Side-chain requirements of a minibinder against a general stress protein FMN-binding split barrel domain

The site on this target, a general stress protein FMN-binding split barrel domain-containing protein, presents a binder with several kinds of chemistry at once. A target helix offers a nonpolar patch of glycine, alanine and phenylalanine flanked by lysines, while the neighboring strands and loops expose carboxylates and backbone carbonyls. A binder has to cover the nonpolar surface without leaving the polar groups buried and unpaired. All structures here are computed models of the complex, and every binding outcome is a prediction drawn from them, with no experimental measurement.

Target sequence: MNQKESYNKLFELIEKNDIAMMTTIQDSKLVSRPMSYQDVDTSGDIWFMSTRTEKTEEIEKDNRVNLSFANKGYVSISGNAFIVNDNDKIKEYWSKGIEAFLKTNPEDPNVVLIKVVPESAEYWATDESVKTVVEGIKSLFSKEKGNREDSSLNESLNLK

Starting design, a helical minibinder of 67 residues: SAEAALRAEVQYLHDEAMKVVDLGDEDDRQFLVDLRANRGDLAVLRKLLIEFFIRNGRERRARARRQ

The binder engages mainly through helix 3. Its I50 and F53 lie against the target helix around G97, its E51, I54 and R55 meet the surface around target D18, I19 and S36, and its R58, R61 and R65 follow the target segment from Y37 to D39. Each variant carries one mutation and is compared with the template, meaning the best design at that point.

R55T, in helix 3, makes predicted affinity fall sharply. The binder's R55 rests against target D18, whereas the threonine variant cannot be placed reliably on the target. A long, positive side chain plausibly suits this acidic loop better than a short, branched one, though there is no dependable structure to confirm it. The starting design remains the template.

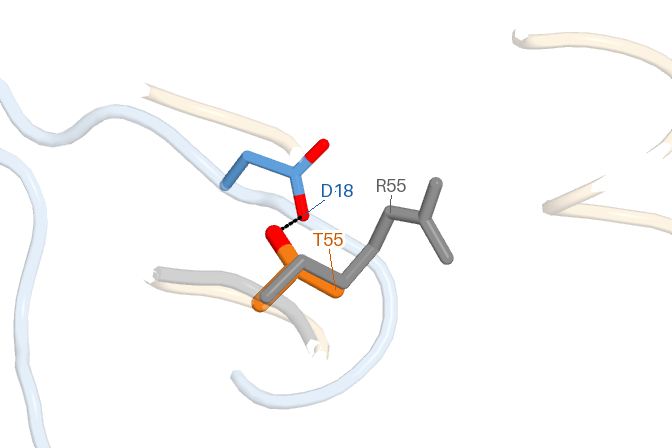
R55T is shown beside target D18, with the old side chain in gray, the new one in orange and the target in blue. In every panel, a dashed line is a polar contact in that particular model; the text counts only contacts that most of the models share.

E51I, also in helix 3, is expected to enhance affinity. The glutamate contacts target I19, and the isoleucine contacts both I19 and D18. Binder R55 now forms a salt bridge with target D18, while binder R58 loses its packing against that residue and binder I54 shifts from target S36 and I98 to Q38. The likely benefit is that target I19 gains a nonpolar partner while a negative charge is removed from beside D18. This variant becomes the template.

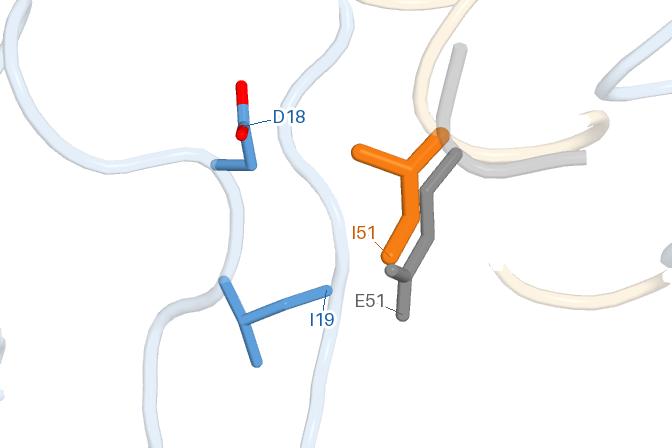
E51I is shown with target D18 and I19.

With L13E, in helix 1, the design is expected to be a much weaker binder. The leucine only grazes target K96 and A100, and the glutamate keeps just a marginal contact with A100. The salt bridge from binder E16 to target K96 also disappears. Such light contacts hardly account for so large an effect. The leucine may support the binder's own helical packing, where a charge would be costly.

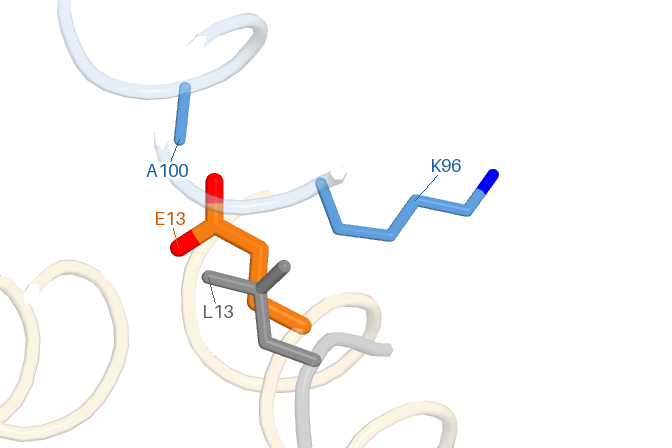
L13E is shown with target K96 and A100.

Predicted affinity falls with R65K, near the end of helix 3. In the template, R65 forms a salt bridge with target D39, donates a hydrogen bond to the backbone of V40 and lies against T42. Lysine retains only the salt bridge, and binder R58 also loses its contact with target D39. Charge alone therefore seems insufficient, perhaps because the broad guanidinium group can span partners that a lysine amine cannot reach together.

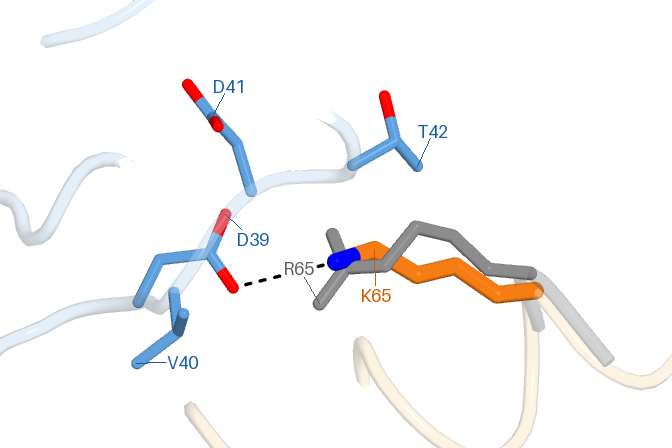
R65K is shown beside the target segment from D39 to T42.

E59K, in helix 3, raises predicted affinity. Neither side chain makes a persistent contact with the target, so direct contacts do not explain the gain. Replacing a negative charge with a positive one may improve longer-range attraction to the acidic part of the site. The mutation is kept, and the template now carries E51I and E59K.

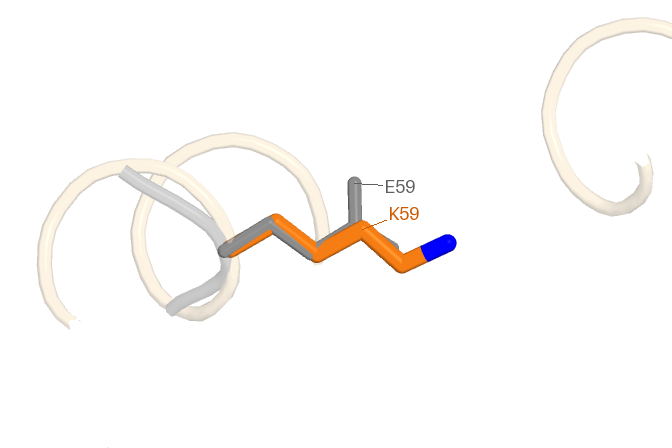
E59K is shown with no target residue near enough to be drawn.

E26Q, in helix 2, leaves predicted affinity about the same. The glutamate forms a salt bridge with target K72, and the neutral glutamine finds no lasting partner. That bridge apparently contributes little, as is common when water competes for both charges. The template keeps E26.

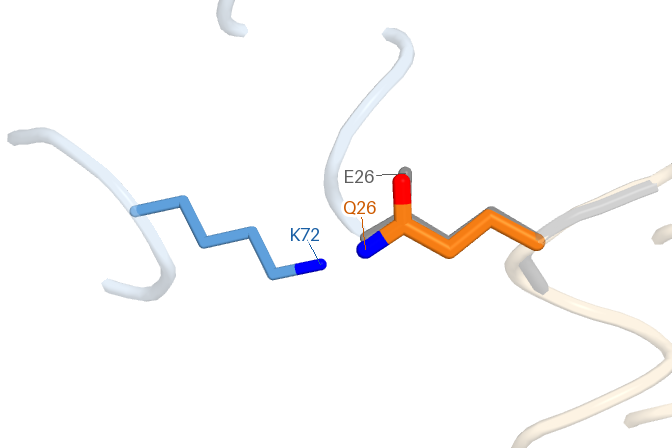
E26Q is shown with target K72.

F53L, in helix 3, is expected to reduce affinity. Both side chains lie against target K96 and G97, but the surrounding contacts rearrange. Among the changes, binder E16 loses its salt bridge to target K96, binder I54 moves from target Q38 to I98, and binder R58 gives up contact with target D39 while gaining a hydrogen bond to Y37. A flat aromatic ring probably covers the exposed backbone at the glycine better than leucine does.

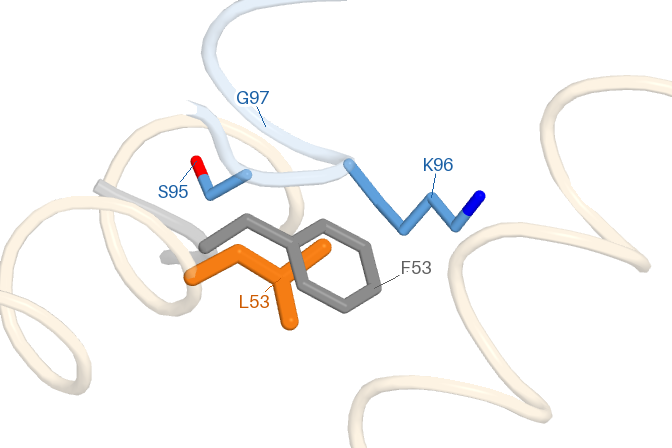
F53L is shown with target S95, K96 and G97.

Predicted affinity drops steeply with I50L, one helical turn away. Leucine reaches the same target residues as isoleucine, namely G97, A100 and F101, although binder I54 loses contact with target G97. The unchanged partners do not explain the size of the loss. Because the two residues are isomers, the result suggests that the position of the branch matters for a close fit to this patch.

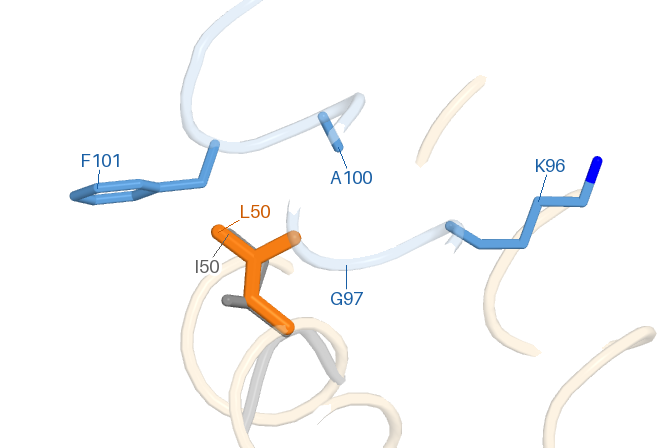
I50L is shown with target K96, G97, A100 and F101.

The E16S variant, altered in helix 1, is expected to bind about as well as the template. Serine still touches target K96 but cannot reproduce the glutamate's salt bridge to it. This ion pair thus appears dispensable, which makes its loss an unlikely cause of the L13E and F53L results. The mutation is not carried forward.

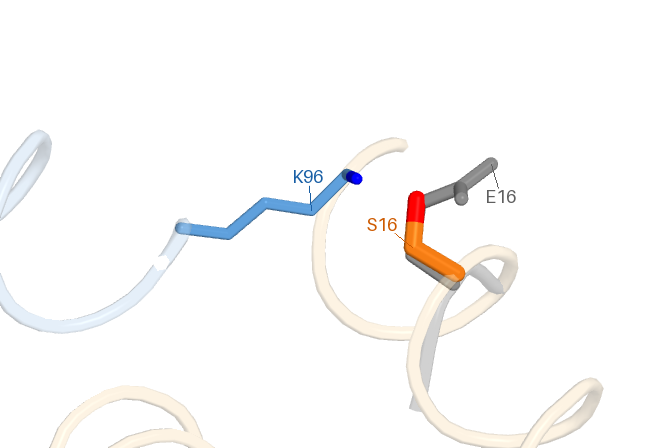
E16S is shown with target K96.

I50T is expected to reduce affinity greatly. Where isoleucine covers target G97, A100 and F101, threonine reaches only G97, and binder R61 also loses its packing against target E92. Threonine preserves the branch at the beta carbon but is smaller and carries a hydroxyl. It probably leaves the nonpolar patch underfilled and places a polar group where it has no good partner.

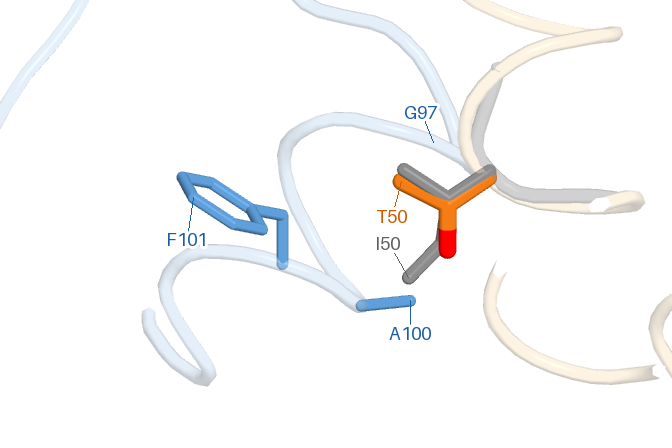
I50T is shown with target G97, A100 and F101.

I50F likewise gives a large fall in predicted affinity. The ring keeps contact with target G97 and F101, loses A100 and extends to S36 and I98. Elsewhere, binder E9 gains a salt bridge with target K103 and binder L13 settles against target A100, while binder I54 leaves target G97. These shifts suggest that the bulky ring changes how the binder sits, at a cost that the added contacts do not repay.

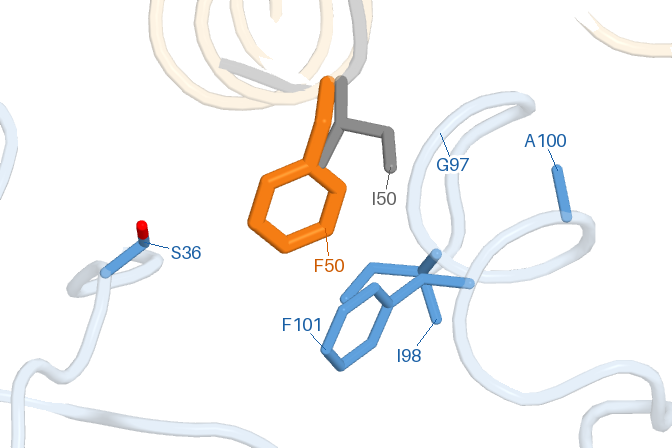
I50F is shown with target S36, G97, I98, A100 and F101.

Predicted affinity is essentially unchanged by F53Y. Tyrosine lies against target K96 and G97 just as phenylalanine does. Binder R46 gains packing against target A100, binder I54 trades target G97 for I98, and the salt bridge from binder E16 to target K96 is lost. Taken with F53L, this points to the aromatic ring as the useful feature, with the hydroxyl merely tolerated. The template retains F53.

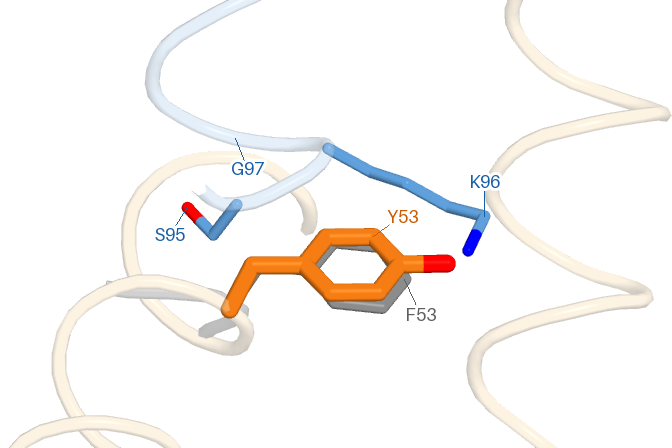
F53Y is shown with target S95, K96 and G97.

The R65I variant is expected to be a weaker binder. Isoleucine gives up the arginine's salt bridge to target D39 and its hydrogen bond to the V40 backbone, and makes no stable contact in their place. Binder R61 also loses its hydrogen bond to the backbone of target E92. A short hydrocarbon side chain appears to have little to offer this polar strand.

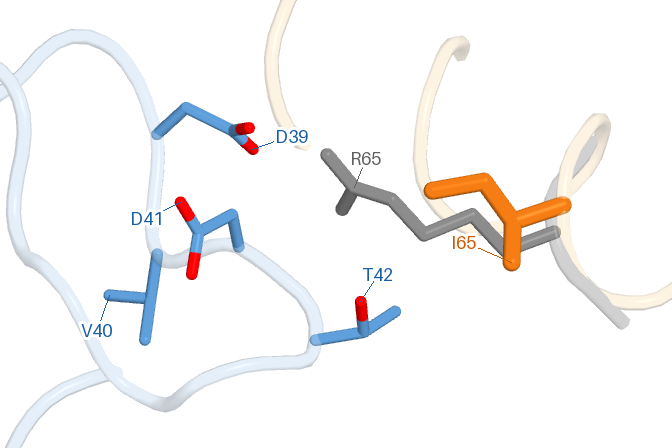
R65I is shown with target D39, V40, D41 and T42.

I50V lowers predicted affinity. Valine keeps the contact with target G97 but no longer reaches A100 or F101, although binder R46 now rests against target A100. The penalty is milder than with leucine, threonine or phenylalanine. A reasonable inference is that valine preserves the nonpolar, beta-branched character of isoleucine and lacks only the carbon needed to span the patch.

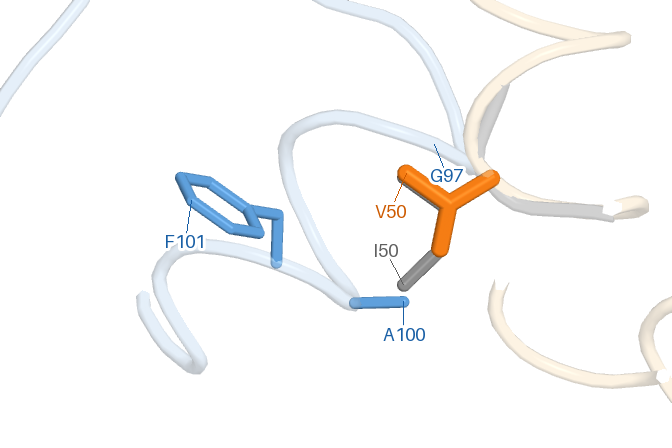
I50V is shown with target G97, A100 and F101.

R55S is expected to reduce affinity. The salt bridge between binder R55 and target D18 gives way to a hydrogen bond from serine, and a neutral hydroxyl is probably a poorer partner for the carboxylate. The loss is smaller than for R55T, but the two mutations are made on different templates, so they do not directly rank serine against threonine.

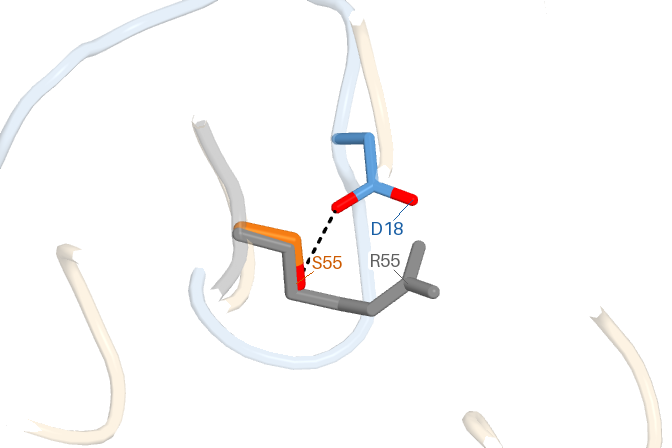
R55S is shown with target D18.

With R65W, predicted affinity falls a long way. Tryptophan leans against target T42 and forms neither the salt bridge to D39 nor the hydrogen bond to the V40 backbone. Isoleucine loses those same interactions at a smaller cost, so the bulk of the indole may add a penalty of its own.

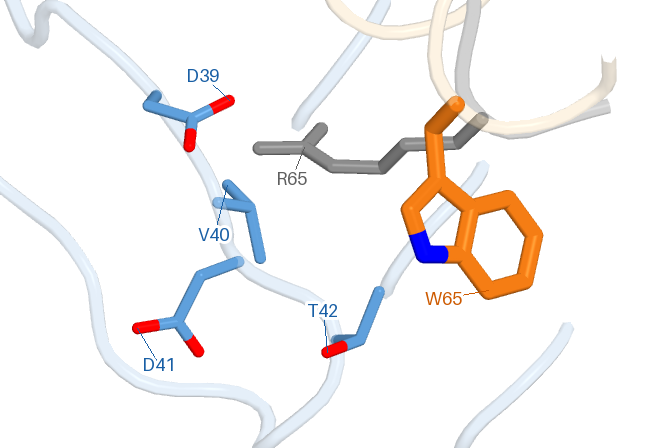
R65W is shown with target D39, V40, D41 and T42.

R60Q, in helix 3, has no appreciable effect on predicted affinity. The arginine only brushes target E92, and the glutamine has no consistent target partner. This position seems peripheral, and its indifference suggests that not every positive charge on the helix matters. The template is unchanged.

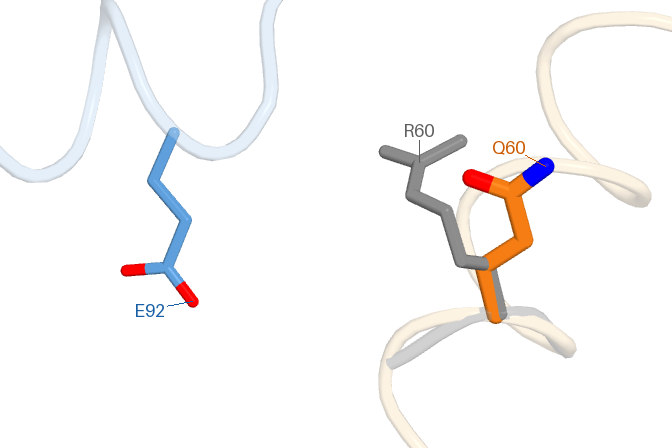
R60Q is shown with target E92.

The L13T variant is expected to be a far weaker binder. Threonine, like leucine, makes only glancing contact with target K96 and A100. Nearby, however, binder I50 loses target A100, binder I54 moves from target G97 to I98, binder E9 comes against target A100, and binder E16 loses its salt bridge. Since a charged and a neutral polar replacement both fare poorly, the binder's L13 may act as a hydrophobic support that positions the interface residues of helix 3.

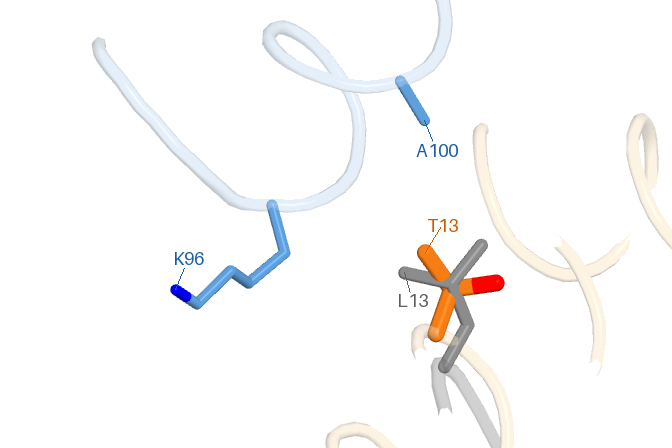
L13T is shown with target K96 and A100.

R58N, in helix 3, causes a large drop in predicted affinity. In the template, R58 forms a salt bridge with target D18, donates a hydrogen bond to the backbone of Y37 and lies along Y37, Q38 and D39. The asparagine variant yields no trustworthy bound arrangement, so its contacts cannot be described. A short, neutral amide is presumably unable to link these parts of the target as arginine does.

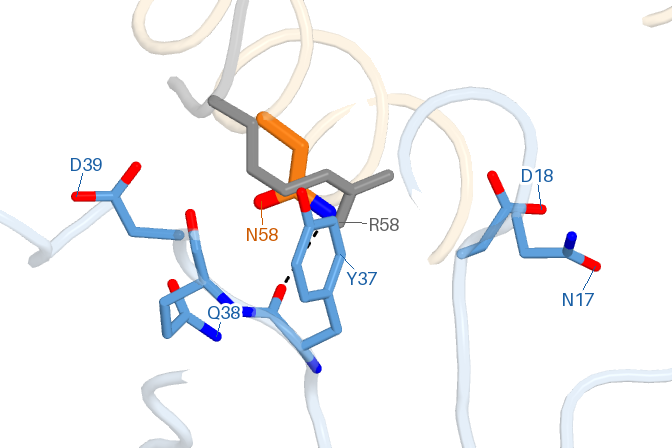
R58N is shown with target N17, D18, Y37, Q38 and D39.

The best design overall is the template carrying E51I and E59K. It is expected to be a much stronger binder than the starting design, and its interface is modeled with confidence.

Final design: SAEAALRAEVQYLHDEAMKVVDLGDEDDRQFLVDLRANRGDLAVLRKLLIIFFIRNGRKRRARARRQ

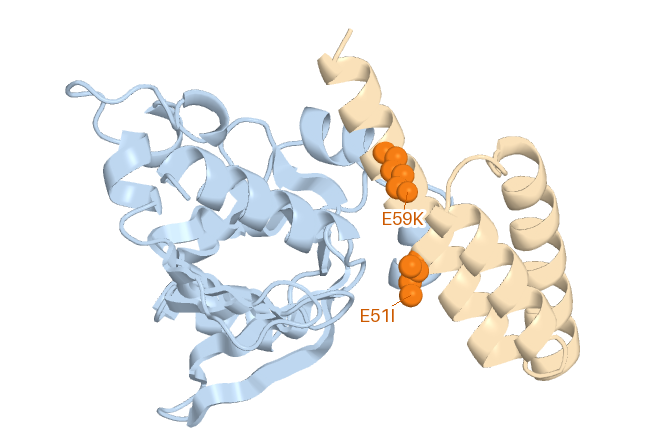
The final complex is shown with the target in pale blue, the binder in pale orange and the side chains changed by E51I and E59K as orange spheres.

The predictions favor a binder that presents closely fitted nonpolar side chains and a row of arginines along one helix. Against target G97, A100 and F101, binder position 50 does best with isoleucine, since smaller, larger, polar and differently branched replacements all lower predicted affinity. Position 53 favors an aromatic ring, either phenylalanine or tyrosine, over target K96 and G97. Position 51 prefers isoleucine to glutamate beside target D18 and I19, and position 13 favors leucine despite its slight direct contact. On the acidic side of the site, arginine is preferred at binder positions 55 and 58, facing target D18, and at 65, facing target D39. Binder R58 and R65 also bond to the target backbone, as does R61, whose importance is untested.

The models further favor lysine over glutamate at binder position 59, while positions 16, 26 and 60 tolerate the neutral polar replacements tried. The changes to avoid, according to these predictions, are replacing the arginines at 55, 58 or 65, reshaping position 50, removing the ring at 53 and making position 13 polar.